# Designing a minibinder against a YceI-like domain protein

The target is the lipid/polyisoprenoid-binding YceI-like domain-containing protein from Actinomycetes. Every structure and every ranking described here was computed, and none was measured.

Target sequence: MDLKGEWAIVAHTPKGDFDWKLSMEPDGDSFTGTLDLVESKVALEEGRVEGNRLSWKSTLVVPRKLRFSGNATIEGDEIFGEIRMGAFGVRSFGGRRVATEPAG

Starting binder, 79 residues: SVEEARERFRRELRRELRRLERLERKIIQFIQMIEFFAPDEEENPEARRKLRATRAQLRRVRRQIRIVRMMLRVLFGDN

The two are predicted to dock like this:
């Protein structure tokens, strides 16, 4: 399973679809990266890989602490998952790998 | 001198304005994260409570920004 690179993802809400970008760099059974939420960009913390599944956490600290977590499954160039923010809710998302440098 | 003290005050006001503007952006980001995950406040009482408190904080910070901007404009001709 190859998680490296950028992934264009779509999160569905009652107010419509949101285009996000998930960037990941693997390091063994872990990874680092960022989630681009358009208005903000957050780090992926405690990134772990198990087979074709992955998980991470993110934290905002100002004005007060806000923790959330994500999990996803990668199949080829497709990704599907959820982002959870405790009692505030869960949002599912799906997407595809962004083409990197062209092969030719 | 009087001019040195005046210029020091101008710099202090500008520093405070930058601090307040950074805080405003972080408060807006926090609100956006909650609204994104819980867009219907009627269905999520905890989100409603957090948003109420945080929106009140945002209003207070915006008031402070307006005051500092007014002071810079009135006292120093700044925009």
């Amino acid at each position: 399973m190859d998680l490296k690179g950028e992934w264009a993802i779509v999160a569905h809400t009652p107010k419509g679809d949101f285009d996000w970008k998930l960037s990941m760099e693997p390091d063994g059974d872990s990874f680092t990266g960022t989630l681009d939420l358009v208005e903000s960009k957050v780090a992926l913390e405690e990134g772990r890989v198990e087979g074709n599944r992955l998980s991470w956490k993110s934290t905002l600290v100002v004005p007060r602490k806000l923790r959330f977590s994500g999990n996803a499954t990668i199949e080829g160039d497709e990704i599907f998952g959820e982002i959870r923010m405790g009692a505030f809710g869960v949002r599912s998302f799906g997407g595809r790998r962004v083409a990197t440098e062209p092969a030719g | 001198s009087v001019e040195e003290a005046r210029e020091r005050f101008r710099r202090e006001l500008r520093r405070e304005l930058r601090r307040l503007e950074r805080l405003e952006r972080k408060i807006i980001q926090f609100i956006q994260m909650i609204e994104f995950f819980a867009p219907d406040e009627e269905e999520n009482p905890e989100a409603r409570r957090k948003l109420r408190a945080t929106r009140a904080q945002l209003r207070r910070v915006r008031r402070q920004i307006r005051i500092v901007r007014m002071m810079l404009r009135v006292l120093f001709g700044d925009n």

## Trial 1: alanine at 23, arginine at 37, lysine at 46

The changes were alanine in place of Leu23 and arginine in place of Phe37, both in the binder's first helix, and lysine in place of Glu46 in its second. The variant ranked lower than the reference, which at this point was the starting design. Neither had a dependable predicted placement on the target, so contacts cannot explain the result. The starting design stayed the reference.

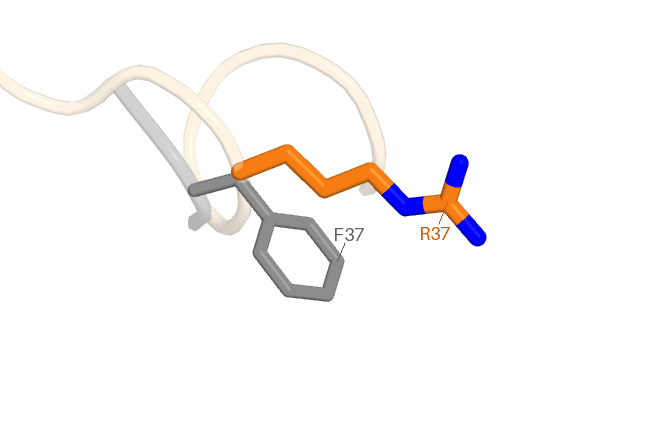
Arginine (orange) in place of binder Phe37 (gray), with the old binder laid onto the new pose; target residues would be blue, but none is close enough to be drawn. Each close-up shows one of several predicted models, with close polar atoms joined by dashes; the description keeps to bonds found in a majority of the models.

## Trial 2: arginine at 36, phenylalanine at 39, arginine at 50

This trial put arginine in place of Phe36 near the end of helix 1, phenylalanine in place of Pro39 in the loop, and arginine in place of Lys50 in helix 2. It was predicted to destabilize the complex. With no reliable pose before or after, the cause stayed open, and the reference was unchanged.

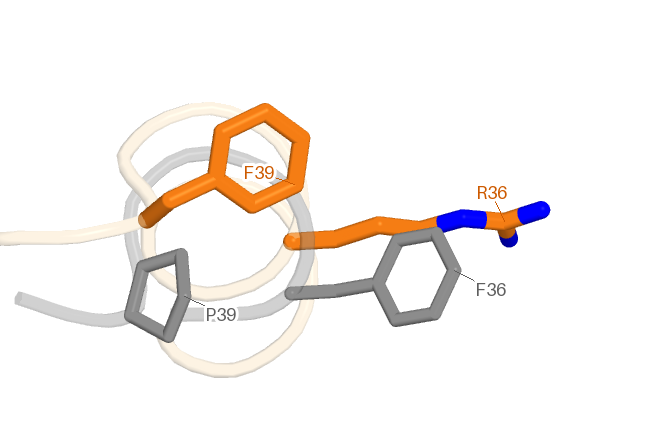
Arginine in place of binder Phe36 and phenylalanine in place of Pro39, with no target residue close enough to be drawn.

## Trial 3: tyrosine at 37, methionine at 46

Tyrosine in place of Phe37 kept an aromatic ring and added a hydroxyl; methionine in place of Glu46 removed a negative charge. Together they ranked lower than the reference, which was kept. The model again gave no trustworthy interface from which to judge either change.

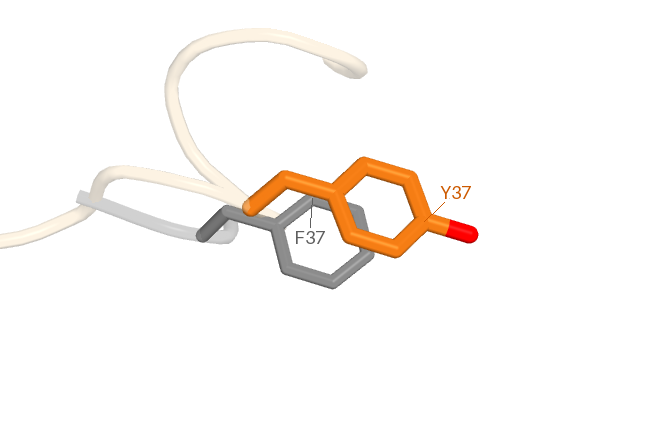
Tyrosine in place of binder Phe37, with no target residue close enough to be drawn.

## Trial 4: valine at 23, lysine at 29, arginine at 50

Helix 1 received valine in place of Leu23 and lysine in place of Gln29, while helix 2 received arginine in place of Lys50. The prediction was a less stable complex, and the reference stood. No contacts could be read with confidence, so the loss cannot be assigned to any one change.

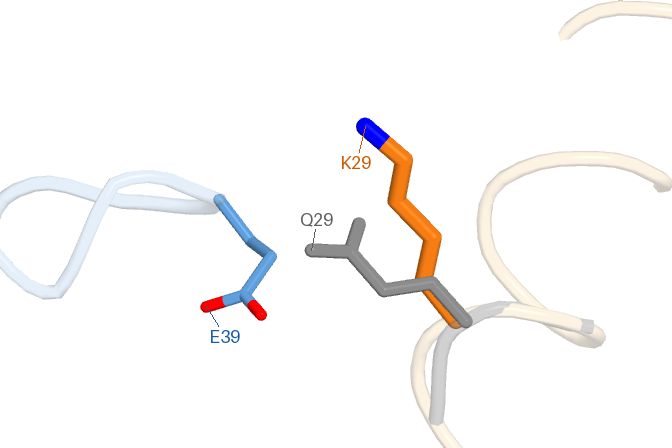
Lysine in place of binder Gln29, shown with target Glu39.

## Trial 5: glycine at 38, glutamine at 54

Glycine in place of Ala38 altered the loop between the helices, and glutamine in place of Thr54 lengthened a polar side chain in helix 2. The pair ranked below the reference and was not carried forward. The binding arrangement was still too uncertain to supply a reason.

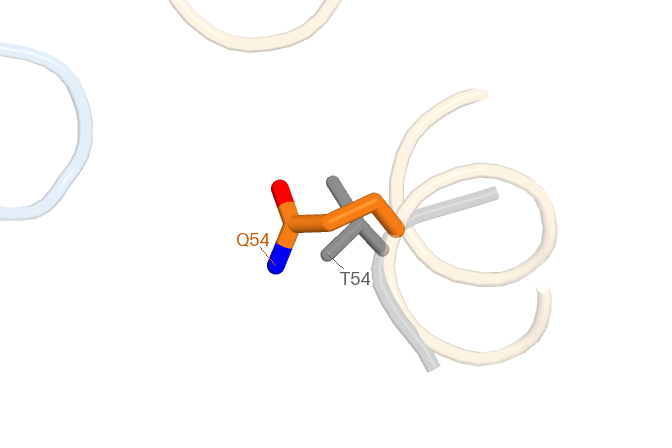
Glutamine in place of binder Thr54, with no target residue close enough to be drawn.

## Trial 6: aspartate at 30, leucine at 50

Aspartate in place of Phe30 swapped a large nonpolar side chain in helix 1 for a charged one; leucine in place of Lys50 did roughly the reverse in helix 2. The variant was predicted to destabilize the complex, leaving the reference in place. Neither model was dependable enough to show why.

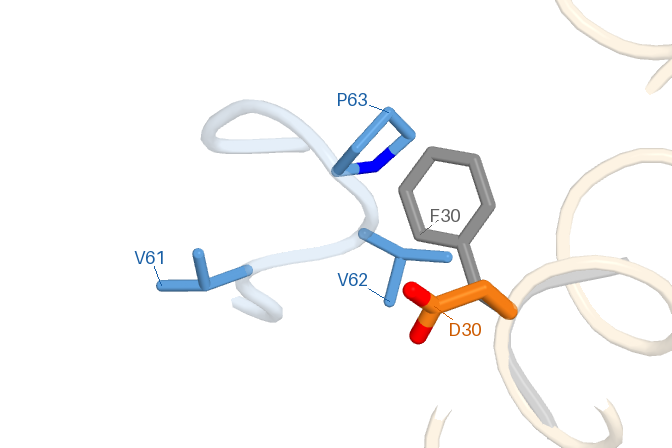
Aspartate in place of binder Phe30, shown with target Val61, Val62 and Pro63.

## Trial 7: asparagine at 37, arginine at 46

Asparagine in place of Phe37 and arginine in place of Glu46 changed one residue in each helix. This design, too, ranked lower, and the reference remained the starting sequence. As before, there was no settled interface to compare.

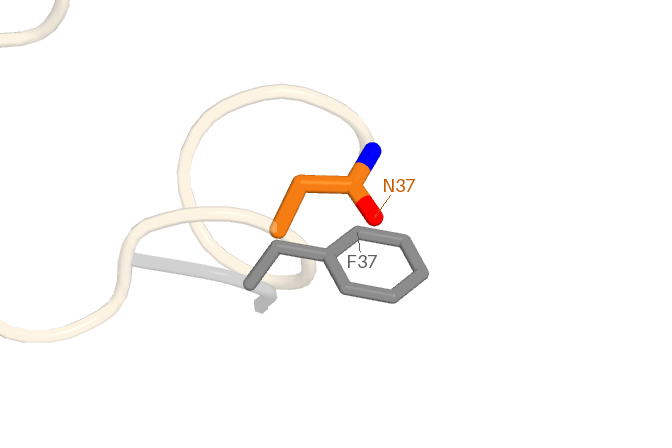
Asparagine in place of binder Phe37, with no target residue close enough to be drawn.

## Trial 8: glutamate at 29, arginine at 38

The changes were glutamate in place of Gln29 in helix 1 and arginine in place of Ala38 in the loop. The variant ranked far higher and became the new reference, carrying both changes forward.

It also had a confident predicted pose. Glu29 lay against target Leu37 and Glu39, and its side chain hydrogen-bonded to the backbone of target Glu39 and Ser40. Arg38 bonded to target Arg91 through its own backbone, not its side chain. Because the old design had no reliable pose, and the two changes came together, neither can take the credit.

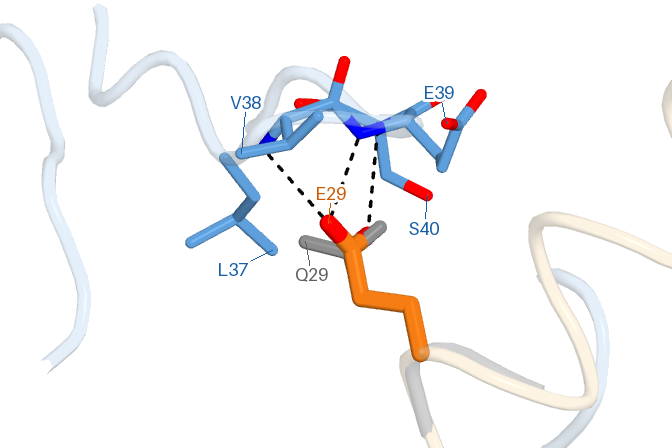
Glutamate in place of binder Gln29, shown with target Leu37, Val38, Glu39 and Ser40.

## Trial 9: valine at 37, valine at 46

Valine replaced both Phe37 in helix 1 and Glu46 in helix 2. The result ranked lower, so the reference was kept.

Phe37 had touched target Thr13, Phe18, Trp20, Ile83, Met85 and Arg91, with a backbone hydrogen bond to Arg91. Val37 kept only Met85 and Arg91, adding Phe88 and Gly89, and the backbone bond was gone. Position 46 lost its contact with target Phe88. Valine's smaller side chain probably filled less of the space at position 37.

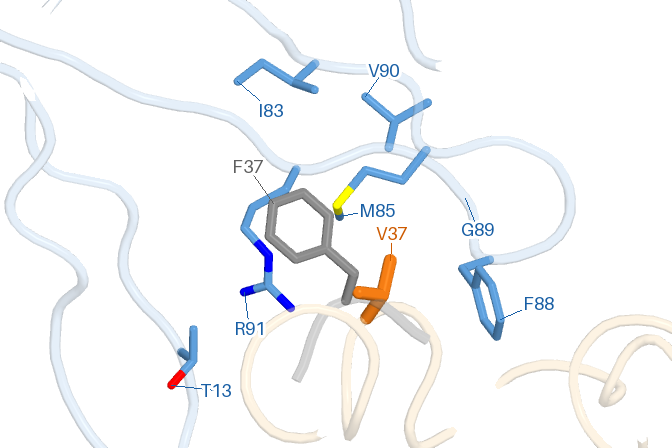
Valine in place of binder Phe37, shown with target residues including Thr13, Ile83, Met85, Phe88 and Arg91.

## Trial 10: glutamine at 26, isoleucine at 30, alanine at 36

Three residues of helix 1 changed: glutamine in place of Lys26, isoleucine in place of Phe30 and alanine in place of Phe36. The combination was predicted to destabilize the complex strongly and was dropped.

Gln26 stayed against target Glu39 and gained a side-chain hydrogen bond to its backbone. Ile30 kept target Leu60 and gained Val62, but lost Pro63, Arg64 and Leu66. Ala36 kept Thr13, Phe18 and the backbone bond to Arg91, but lost Lys15 and Gly16. The loss of two large aromatic side chains likely outweighed the new bond.

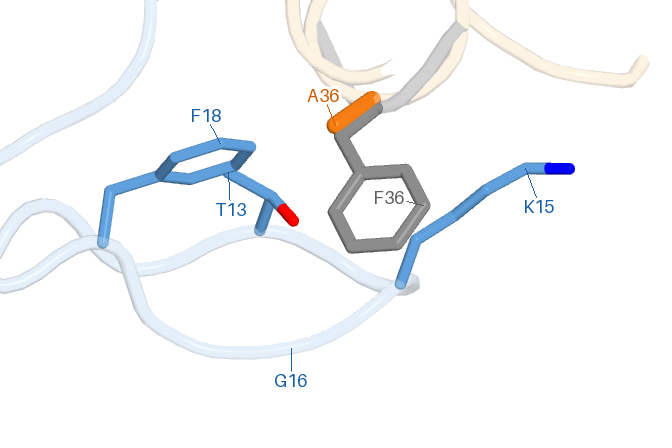
Alanine in place of binder Phe36, shown with target Thr13, Lys15, Gly16 and Phe18.

## Trial 11: leucine at 37, glutamine at 44

Leucine in place of Phe37 was paired with glutamine in place of Asn44 in the loop. The variant ranked far lower, and the reference held.

Leu37 touched only target Phe88, losing the whole set of contacts made by Phe37 as well as its backbone bond to Arg91. Asn44's side chain had bonded to the backbone of target Ala87; Gln44 merely grazed that residue. Leucine is nonpolar but has no aromatic ring, which may be part of the loss.

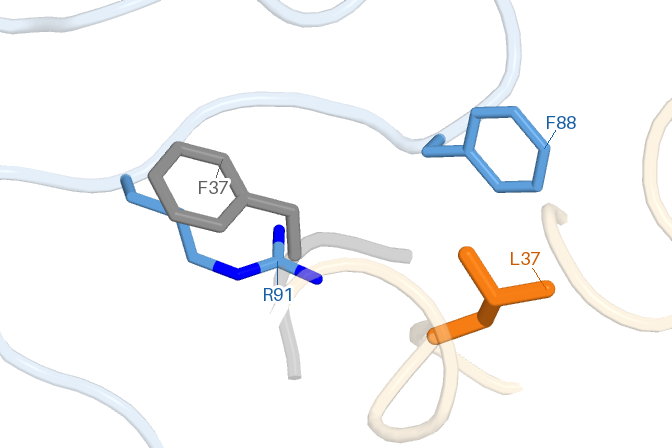
Leucine in place of binder Phe37, shown with target Phe88 and Arg91.

## Trial 12: methionine at 23, tyrosine at 26

Methionine in place of Leu23 and tyrosine in place of Lys26 both altered helix 1. A much less stable complex was predicted, and neither change was kept.

Locally, contact grew: Met23 sat more firmly against target Val62 and Pro63, and Tyr26 kept Glu39 while adding Val62. Elsewhere, binder Met33 lost target Phe18, Phe36 lost Gly16, and Glu35 lost its backbone bond to Lys15. The contacts do not show why the ranking fell so far.

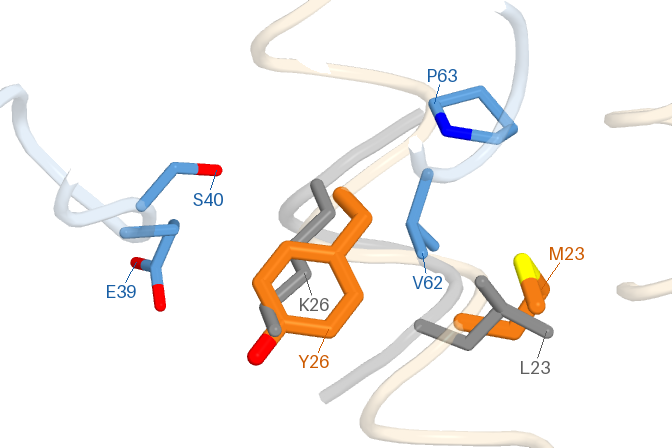
Methionine in place of binder Leu23 and tyrosine in place of Lys26, shown with target Glu39, Ser40, Val62 and Pro63.

## Trial 13: isoleucine at 33, tryptophan at 40, tryptophan at 44

Isoleucine in place of Met33 changed helix 1, and tryptophan in place of both Asp40 and Asn44 changed the loop. The variant ranked lower than the reference, which carried on.

Ile33 kept target Phe18, Trp20 and Met85 but lost Leu37. Trp40 made no lasting contact where Asp40 had formed a salt bridge with target Lys15. Trp44 exchanged a side-chain bond to the backbone of Ala87 for contact with Phe88. Uncharged tryptophan cannot replace a salt bridge, which may have contributed.

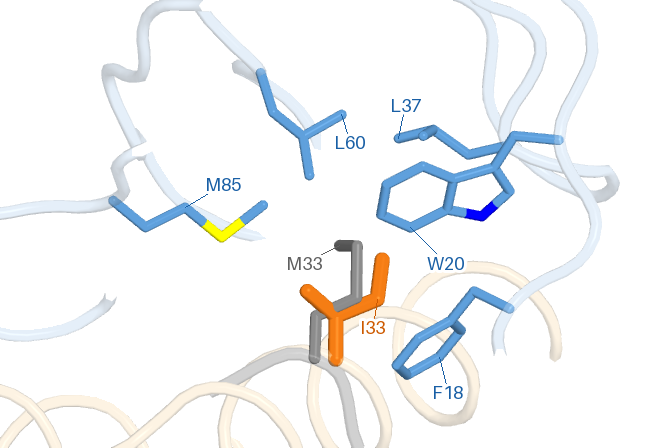
Isoleucine in place of binder Met33, shown with target Phe18, Trp20, Leu37, Leu60 and Met85.

## Trial 14: glutamine at 35, valine at 38, threonine at 50

Glutamine in place of Glu35, valine in place of Arg38 and threonine in place of Lys50 changed helix 1, the loop and helix 2. Together they were predicted to stabilize the complex, and all three entered the new reference.

Position 35 lost its salt bridge and backbone bond to target Lys15. Position 38 gave up its backbone bond to Arg91, but Val38 lay against Phe88, where a nonpolar side chain plausibly fits better. Thr50 kept Phe88 without Lys50's side-chain bond to the backbone of Lys65. Binder Pro39 now met target Pro14, while Asp40 lost its salt bridge with Lys15, so that bridge was not essential to a higher ranking.

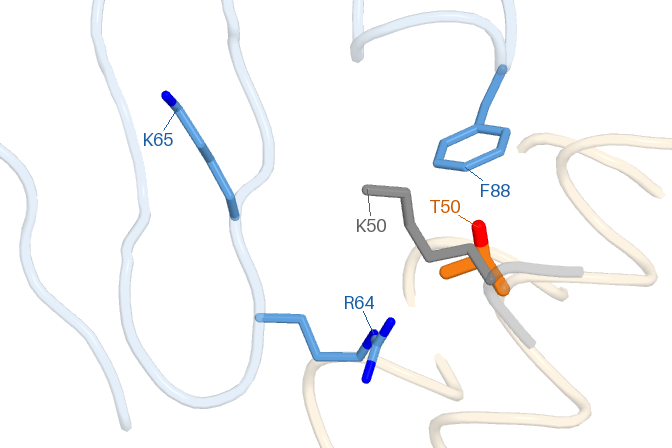
Threonine in place of binder Lys50, shown with target Arg64, Lys65 and Phe88.

## Trial 15: tryptophan at 30, valine at 34

Tryptophan in place of Phe30 and valine in place of Ile34 were both in helix 1. The variant ranked far lower and was set aside.

Trp30 kept target Leu60, Pro63, Arg64 and Leu66, and its side chain gained a bond to the backbone of Arg64. Val34 kept Phe88 and added Leu66. Farther along, Phe36 lost its backbone bond to Thr13 and its contact with Gly16, and Phe37 lost Thr13. Those losses are a clue, but the local contacts do not explain so large a drop.

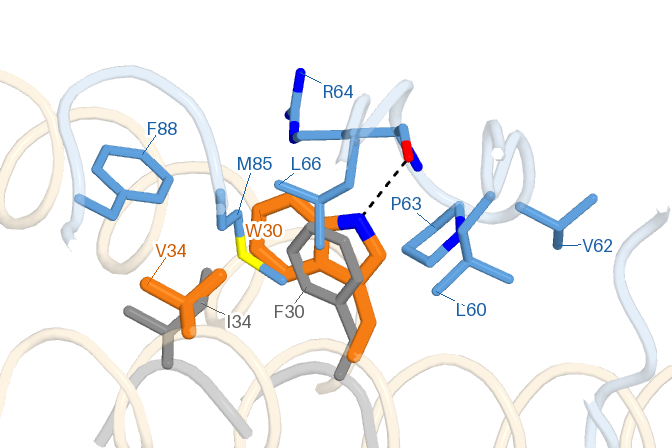
Tryptophan in place of binder Phe30 and valine in place of Ile34, shown with target residues including Leu60, Pro63, Arg64, Leu66 and Phe88.

## Trial 16: aspartate at 29, leucine at 36, leucine at 46

Aspartate in place of Glu29 and leucine in place of Phe36 changed helix 1; leucine in place of Glu46 changed helix 2. The prediction was strong destabilization, and the reference stayed.

Asp29 kept its predecessor's contacts and added a side-chain bond to Ser40's side chain. Leu36 gained target Trp20 and Arg91 but lost Lys15 and Gly16, while its backbone bond moved from Thr13 to Arg91. Leu46 kept Phe88 but lost Ala87. Binder Arg25 also lost its salt bridge with target Glu39. Losing the aromatic ring at 36 may have mattered, though the changes cannot be separated.

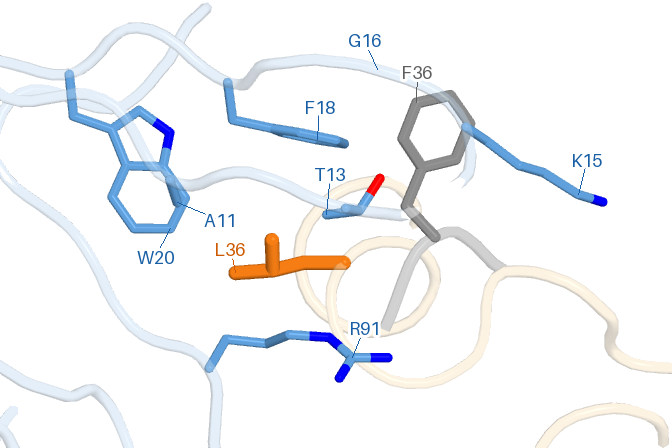
Leucine in place of binder Phe36, shown with target residues including Thr13, Lys15, Gly16, Phe18, Trp20 and Arg91.

## Trial 17: glutamine at 33, valine at 34, asparagine at 47

Glutamine in place of Met33 and valine in place of Ile34 changed helix 1, and asparagine in place of Ala47 changed helix 2. The variant ranked far lower, so the reference was retained.

Its predicted placement was no longer dependable. In the reference, Met33 had rested on target Phe18, Trp20, Leu37 and Met85, while Ile34 and Ala47 had met Phe88. Polar side chains at 33 and 47 probably suited these largely nonpolar surroundings poorly.

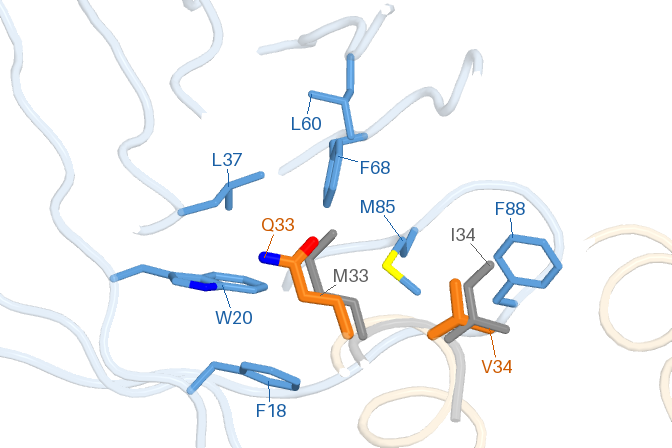
Glutamine in place of binder Met33 and valine in place of Ile34, laid onto the earlier design's pose and shown with target residues including Phe18, Trp20, Leu37, Met85 and Phe88.

## The best design

The highest-ranked design was the one from trial 14. It differs from the start by glutamate at 29, glutamine at 35, valine at 38 and threonine at 50, and it ranked far higher.

Final binder sequence: SVEEARERFRRELRRELRRLERLERKIIEFIQMIQFFVPDEEENPEARRTLRATRAQLRRVRRQIRIVRMMLRVLFGDN

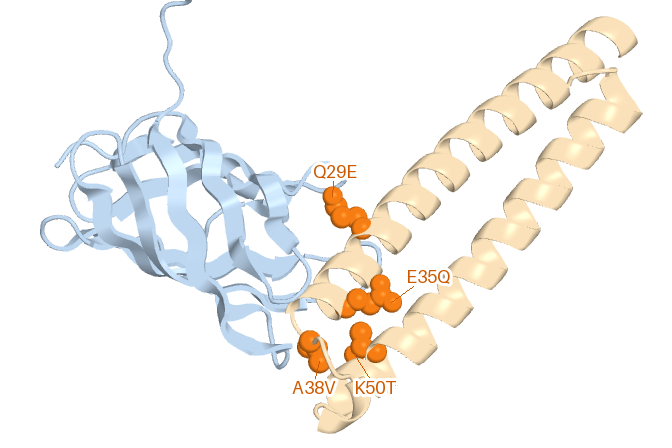
The whole final complex, with the target pale blue, the binder pale orange and the side chains that differ from the start as orange spheres.

## What this target wants from a binder

The predictions favor a first helix that presents large nonpolar side chains. Phe37 reaches target Thr13, Phe18, Trp20, Met85 and Arg91; Phe36 covers Thr13 to Phe18; Phe30 meets Leu60, Pro63, Arg64 and Leu66. Every replacement tried at these three positions ranked lower, including tyrosine at 37 and tryptophan at 30, so an aromatic ring alone was not enough. Met33 and Ile34 are also best kept nonpolar, and even isoleucine at 33 and valine at 34 came with lower rankings.

At position 29, glutamate is favored for its side-chain bonds to the backbone of target Glu39 and Ser40; lysine and aspartate both appeared in lower-ranked designs. Near target Phe88, the predictions favor small residues: valine at 38, Ala47 and threonine at 50. Asn44, which bonds to the backbone of Ala87, and Glu46 are safer left alone.

What to avoid is charge or strong polarity in the nonpolar patch, smaller side chains where the phenylalanines sit, and trust in added contacts alone, since trials 12 and 15 gained some locally and still fell. Every trial combined changes, so these lessons describe positions that moved together, and single changes would be needed to separate them.